A phenylalanine set among leucines, isoleucines and lysines is the most distinctive residue of the site studied here, on the bacterial polar-differentiation response regulator DivK. The site spans two helices and nearby loops, and the binder is a 65-residue, three-helix miniprotein. All structures and binding effects are computed rather than measured, and may be mistaken.

Target sequence: MKKILIIEDNEKNLKLFSIITRSLGYEILTAENGAKGVAIAKKEFPRLVLILMDIQMPVMDGITALNMLKSDQRTAGIPVIALTSFAMAGDRKRLLAEGFTGYISKPIDKNQFLKSVKKTIKVSK

Starting design: MTPEERARIRRRARAEARRLAREDPGLVGEVIEQMEVILRDPGDFTDAERLHARAFYEVLKEALQ

Here is the predicted structure of the unmutated complex.
């Protein structure tokens, strides 16, 4: 079964977004910080088709977590989409240059969250 | 999609929806609202995704009755 990992430190958002995404039949893995997210990705990599990651997290930020994922051949190929409140054009360019597959800006429209996730998966090959 | 695959998808979707209604009843309404958007305009979702969503949605709607 194809799996999606959601890395988000806000417990309510993590629960809500995982339930909404699971309604489409994906298996959802969750992590409350970047370090846990990297560990899960290394464990689950054969079936992990997407990582959604909040880049502003305590403990380990999203850039550090991305670099750890890209440094391991097992996980380097998994698309990683940044969830960010940084909407400036320079921020988008920087995130893509760091190796994120794309980004979804916050605030996330809860009524269109699944469409945004599906669009991102479809665009990443 | 085989009839066996359809039945499996429905069983999983229904089990997960019943779990939500049991464990997080306060979220049922918000999840229903998002699912109605998807079911009204399915776009690029696959047949399996649509089937799972429909079965999930039906259980949640029944839980509100």
């Amino acid at each position: 079964m194809k799996k999606i990992l959601i890395i988000e430190d806000n417990e309510k958002n993590l629960k809500l977004f995982s339930i909404i995404t699971r309604s489409l039949g994906y298996e959802i893995l969750t992590a409350e910080n970047g370090a846990k997210g990297v560990a899960i990705a290394k464990k689950e990599f054969p079936r992990l088709v997407l990582i959604l990651m909040d880049i502003q997290m305590p403990v380990m930020d999203g850039i550090t977590a991305l670099n750890m994922l890209k440094s391991d051949q097992r996980t380097a190929g998994i698309p990683v989409i940044a969830l960010t409140s940084f909407a400036m054009a320079g921020d988008r360019k920087r995130l893509l240059a760091e190796g994120f597959t794309g980004y979804i800006s916050k605030p996330i429209d809860k009524n269109q969250f699944l469409k945004s996730v599906k669009k991102t998966i479809k665009v990443s090959k | 999609m085989t009839p066996e695959e359809r039945a499996r998808i429905r069983r999983r979707a229904r089990a997960e929806a019943r779990r939500l209604a049991r464990e997080d009843p306060g979220l049922v309404g918000e999840v229903i609202e998002q699912m109605e958007v998807i079911l009204r305009d399915p776009g690029d979702f696959t047949d399996a995704e649509r089937l799972h969503a429909r079965a999930f949605y039906e259980v949640l709607k029944e839980a509100l009755q």

## Trial 1: F56->R

The predicted effect of F56->R on binding is detrimental. In the starting design, F56 on binder helix 3 rests against target S23, whereas the arginine variant cannot be placed reliably. A flexible, charged side chain probably substitutes poorly for the ring, particularly near target R22.

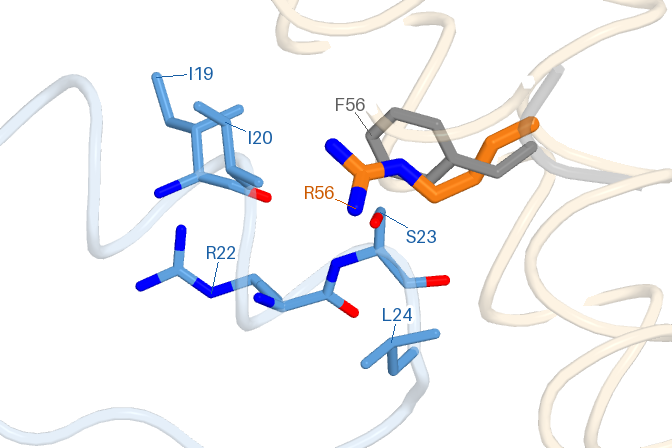
F56->R laid onto the earlier pose near target I19, R22 and S23, with the old side chain gray, the new one orange and target residues blue. Dashes in these pictures mark polar contacts in a single prediction; the text counts only contacts that most of the models share.

## Trial 2: E49->D

The model suggests that E49->D lowers affinity. E49, on binder helix 3, touches target L24, hydrogen-bonds to Y26 and forms a salt bridge with K118. The variant's position is uncertain, but aspartate keeps the charge while losing a methylene, so reach appears to matter.

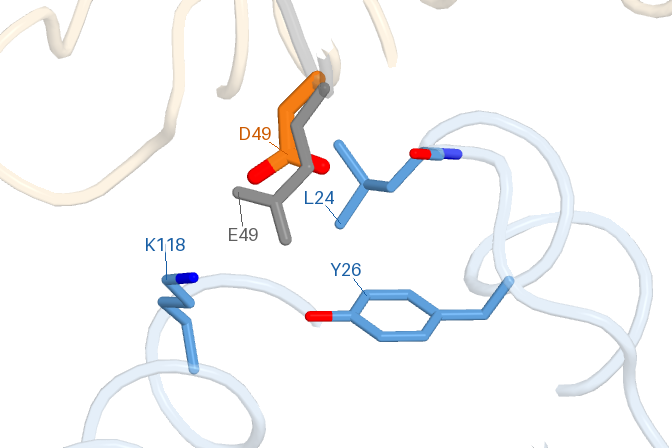
E49->D laid onto the earlier pose beside target L24, Y26 and K118.

## Trial 3: Q34->L

Set against the current lead, the Q34->L variant is predicted to bind better, and it takes over. Q34, on binder helix 2, lies against target I20 and K110 and hydrogen-bonds to the K110 backbone. Leucine gives up that bond, keeps both neighbors and adds target L114.

Elsewhere, binder V37 gains contact with target L114 and binder F56 with target I19, while binder R12, M35 and D44 lose their links to target G25, S23 and K122, respectively. Nonpolar packing seems to outweigh these losses.

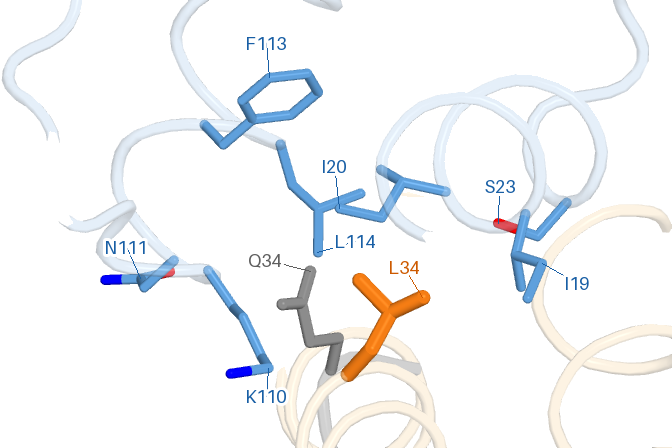
Q34->L among target I20, K110 and L114.

## Trial 4: E33->F/F45->M

The computed effect of E33->F/F45->M is strongly detrimental. E33, on binder helix 2, forms a salt bridge with target K110, and F45, in the following loop, nestles against target L24, L114 and K118. No dependable complex emerges for the variant. Losing either the charge pair or the rigid ring could be responsible.

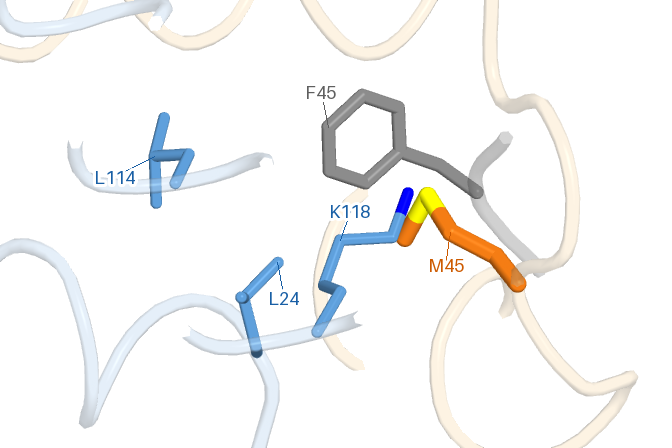
F45->M beside target L24, L114 and K118.

## Trial 5: V37->A

According to the model, V37->A weakens binding. V37, on binder helix 2, contacts target N111 and L114, and the alanine variant has no well-defined placement. With leucine at binder position 34, valine's extra methyl groups may be needed to fill this part of the interface.

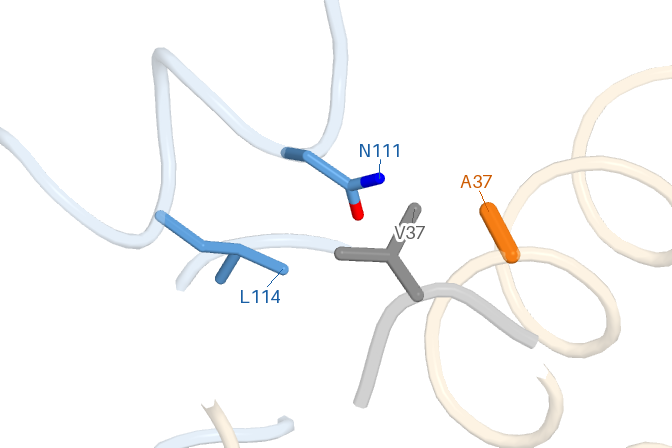
V37->A next to target N111 and L114.

## Trial 6: L34->Q/F45->D

The L34->Q/F45->D variant is predicted to be far inferior to the current lead. Binder L34 covers target I20, K110 and L114, and binder F45 covers target L24, L114 and K118; the new contacts are unresolved. Glutamine undoes the gain of trial 3, and aspartate probably adds a penalty by bringing charge against leucines.

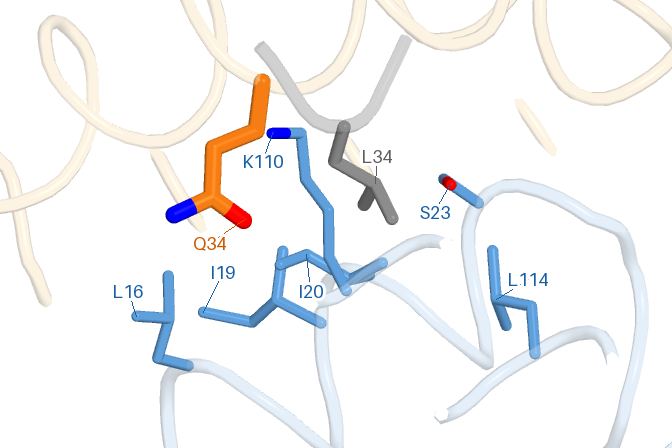
L34->Q near target I20, K110 and L114.

## Trial 7: V37->S/H52->N

The modelled effect of V37->S/H52->N is a large loss of binding. Binder V37 meets target N111 and L114, while H52 on binder helix 3 leans on target S23. The variant cannot be docked with confidence. Both replacements are small and polar and plausibly reduce packing, though their shares cannot be separated.

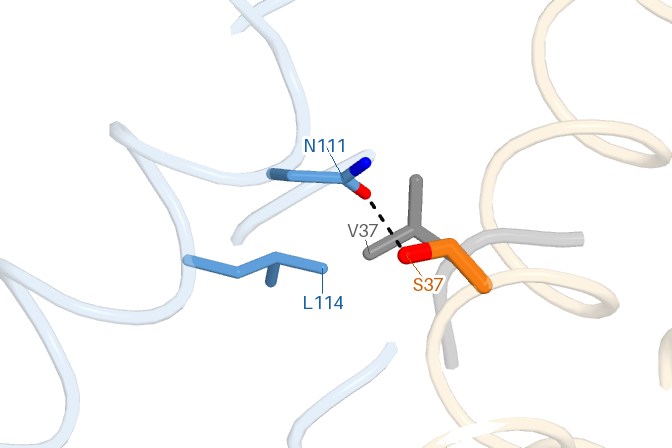
V37->S beside target N111 and L114.

## Trial 8: E16->N

The model indicates that E16->N leaves affinity lower than before. E16, on binder helix 1, forms a salt bridge with target R22. The variant's binding mode is unclear, but a shorter, neutral asparagine cannot supply that charge pair, which is the likely cost.

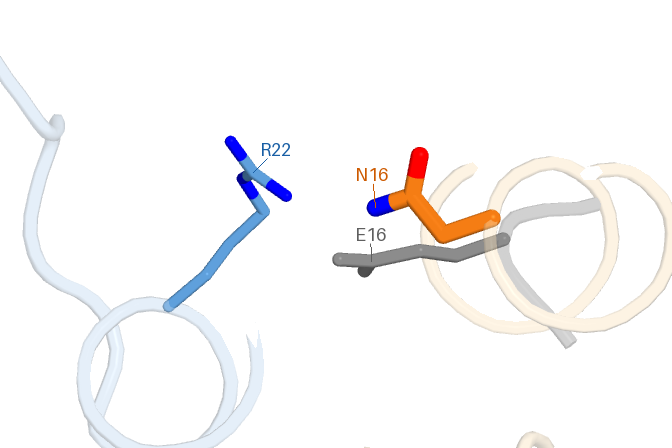
E16->N near target R22.

## Trial 9: H52->Y

Compared with the current lead, H52->Y gives superior predicted binding and is carried forward. Histidine and tyrosine both lie against target S23 from binder helix 3. The larger ring may cover that small residue more fully, but the unchanged contact does not explain the gain.

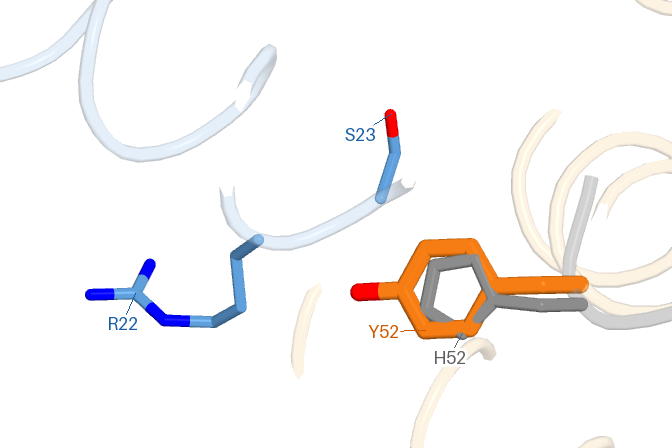
H52->Y beside target R22 and S23.

## Trial 10: L20->I/D41->N

The predicted effect of L20->I/D41->N is favorable, and both mutations are retained. On binder helix 1, isoleucine preserves leucine's contact with target I19. In the loop after helix 2, asparagine loses aspartate's salt bridge with target K115 and finds no stable partner. Binder L34 now also reaches target I19. Closer nonpolar packing may offset the lost charge pair, but neither mutation can be credited alone.

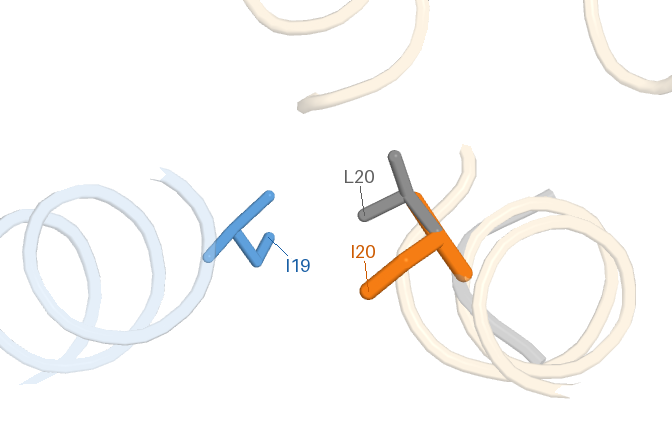
L20->I against target I19.

## Trial 11: E30->K/M35->S/F45->M

The model suggests that E30->K/M35->S/F45->M sharply reduces affinity. On binder helix 2, E30 pairs with target K12 and touches L16, while M35 only grazes target S23. Binder F45 sits against target L114 and K118. The variant yields no trustworthy arrangement. Lysine probably turns attraction to K12 into repulsion, and the ring at position 45 is again lost, but the causes are confounded.

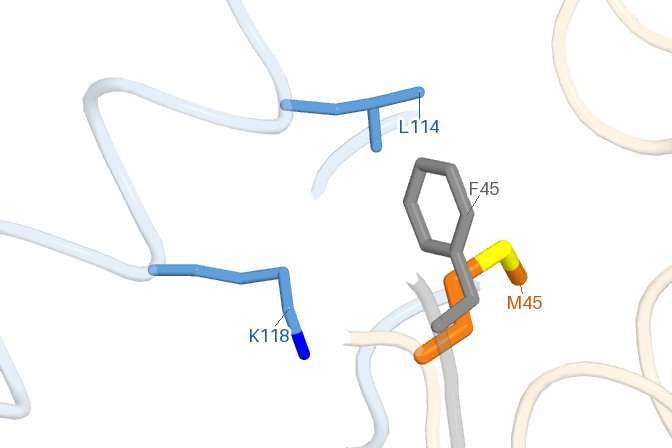
F45->M laid onto the earlier pose near target L114 and K118.

## Trial 12: L34->F/M35->F/V37->A

The L34->F/M35->F/V37->A variant is computed to bind better than the current lead and replaces it. All three positions lie on binder helix 2. F34 keeps target I20 and K110, releases I19 and L114, and extends to L16, I108 and F113, a hydrophobic pocket suited to an aromatic ring. F35 settles against target I20 and S23, where methionine hardly made contact. A37 keeps target N111 but loses L114.

V37->A is unfavorable alone in trial 5, so the new rings may either compensate for it or benefit from the room it leaves.

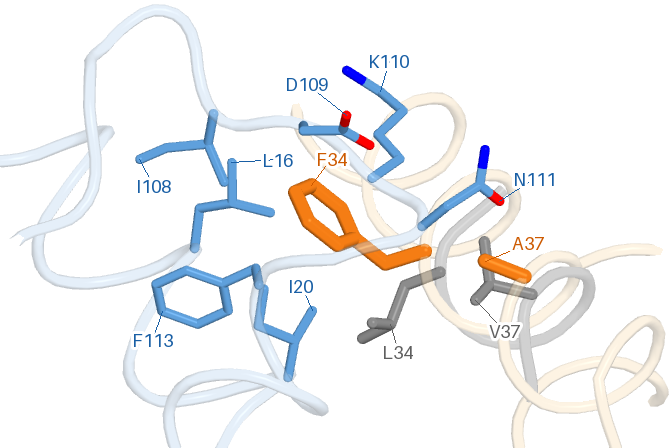
L34->F and V37->A with target L16, I20, I108, K110, N111 and F113.

## Trial 13: F34->G

The effect of F34->G on predicted binding is severely detrimental. Binder F34 fills the pocket of target L16, I20, I108, K110 and F113, whereas glycine merely brushes I20, K110 and L114. Binder F35 also loses target I20, although binder E30 picks up target K110. This single mutation shows the side chain's importance in the model: glycine presumably leaves the pocket empty and may also loosen the helix.

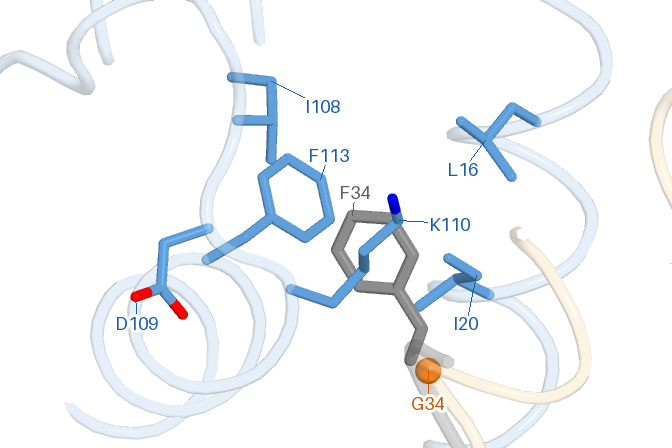
F34->G at the pocket of target L16, I20, I108, K110 and F113.

## Trial 14: L27->E/F34->Q/R40->L

The model puts affinity far lower after L27->E/F34->Q/R40->L. On binder helix 2, L27 lies along target K12 and K15, F34 occupies the pocket, and R40 has no lasting target contact. The variant's geometry is unreliable. A polar glutamine in the hydrophobic pocket is a plausible cause, consistent with trial 3, though the other mutations may contribute.

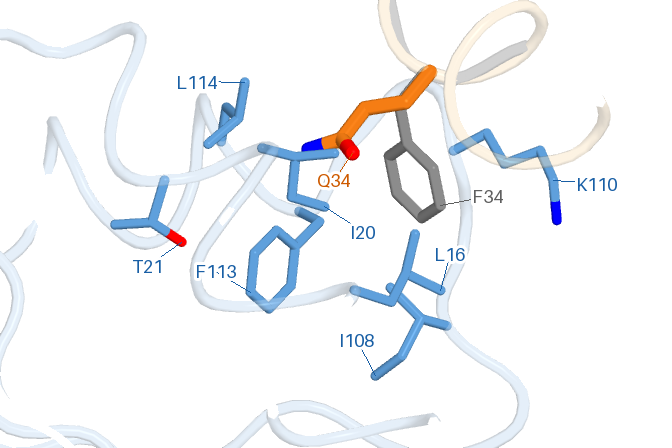
F34->Q laid onto the earlier pose among target L16, I20, I108, K110 and F113.

## Trial 15: G26->D

Set against the current lead, G26->D is indistinguishable in predicted binding and is not adopted. G26, at the start of binder helix 2, makes no consistent contact, and aspartate only skims target K12 without forming a salt bridge. Binder N41 gains a hydrogen bond to target N111, while binder F35 loses target I20. The position seems too peripheral for this added charge to help.

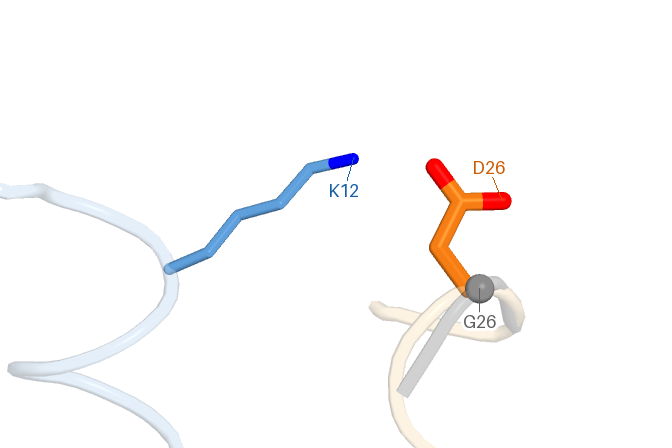
G26->D near target K12.

## Trial 16: D24->A/L27->F

The computed effect of D24->A/L27->F is unfavorable. In the loop after binder helix 1, alanine still touches target K15 but loses aspartate's salt bridge to it. Binder F27 keeps leucine's contacts with target K12 and K15 and adds L16. The added packing may not repay the lost charge pair, or the ring itself may fit poorly.

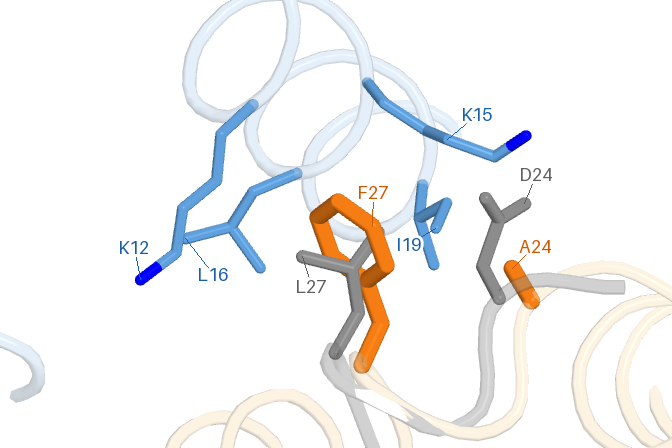
D24->A and L27->F beside target K12, K15 and L16.

## Trial 17: F34->Y

The model suggests that F34->Y leaves affinity about where it was, so phenylalanine stays. Binder Y34 contacts the same target residues: L16, I20, I108, K110 and F113. A close approach between binder R19 and target R22, both positive, disappears without net benefit. The pocket apparently accommodates the hydroxyl but does not reward it.

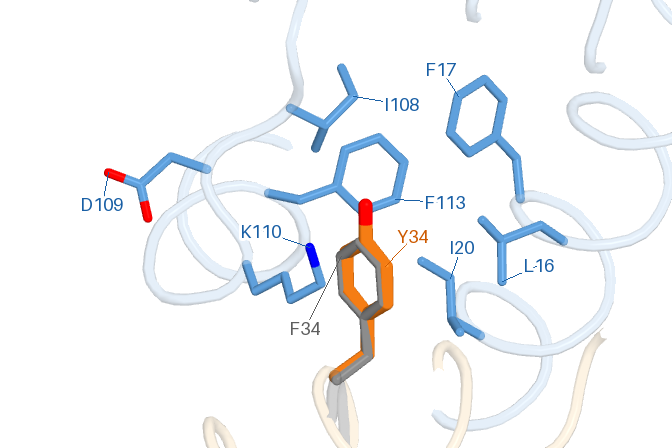
F34->Y among target L16, I20, I108, K110 and F113.

## Trial 18: I38->T/E58->D

The I38->T/E58->D variant has better predicted binding than the current lead and succeeds it. I38, on binder helix 2, presses against target L114, which threonine scarcely reaches. On helix 3, neither E58 nor D58 engages the target steadily. The contacts do not account for the improvement, and it cannot be assigned to either mutation.

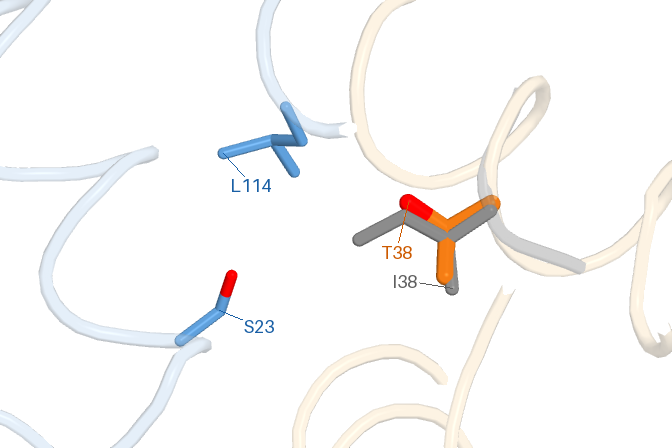
I38->T near target S23 and L114.

## Trial 19: F45->Y

The predicted effect of F45->Y is neutral, and the current lead is kept. Both rings rest on target L114 and K118 from the binder loop. Binder E30 regains its salt bridge with target K12, and binder R19 no longer crowds target R22, with no overall gain. The ring, rather than the hydroxyl, appears to provide the useful contact.

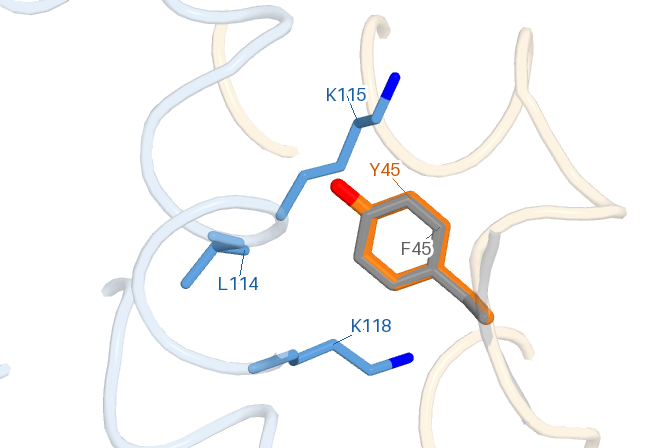
F45->Y beside target L114, K115 and K118.

## The final design

The best design comes from trial 18 and differs from the start by L20->I/Q34->F/M35->F/V37->A/I38->T/D41->N/H52->Y/E58->D. It is predicted to bind far better than the starting design, with a confidently modelled interface.

Final sequence: MTPEERARIRRRARAEARRIAREDPGLVGEVIEFFEATLRNPGDFTDAERLYARAFYDVLKEALQ

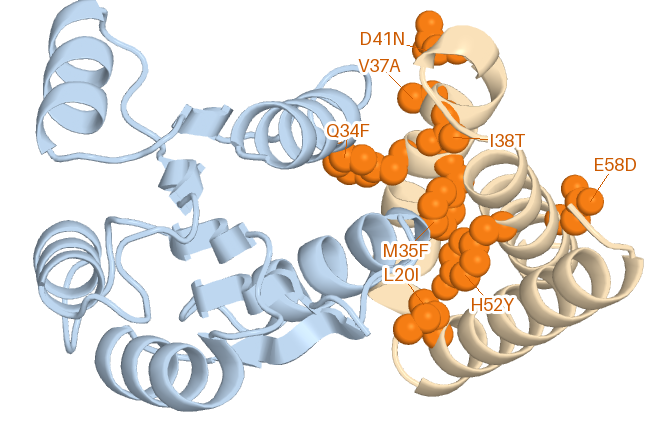
The final complex, with the target pale blue, the binder pale orange and side chains that differ from the start as orange spheres.

## What the target wants

The predictions favor an aromatic anchor at binder position 34, reaching target I20, I108, K110 and F113. Phenylalanine and tyrosine perform alike, whereas glycine is very costly and glutamine trails leucine. A ring also suits binder position 45, against target L114 and K118. Every variant lacking it fares far worse, although each carries other mutations.

Around these anchors, binder I20, V31 and F56 cover target I19, while binder F35 and Y52 cover target S23. Tyrosine is preferred to histidine at position 52, and phenylalanine to arginine at 56. Small side chains at positions 37 and 38 are accepted alongside F34 and F35, but shrinking position 37 is unfavorable in the earlier L34 design.

At the positively charged rim, the predictions favor acidic side chains with enough reach. Single mutations support binder E16 opposite target R22 and binder E49 opposite target K118. Binder D24, E30 and E33, near target K15, K12 and K110 respectively, have support only from combined mutations. Not every salt bridge is needed, since the one from binder D41 is lost in an improved design. The changes to avoid are emptying the pocket, replacing the anchoring rings with polar side chains, and shortening or neutralizing the key glutamates.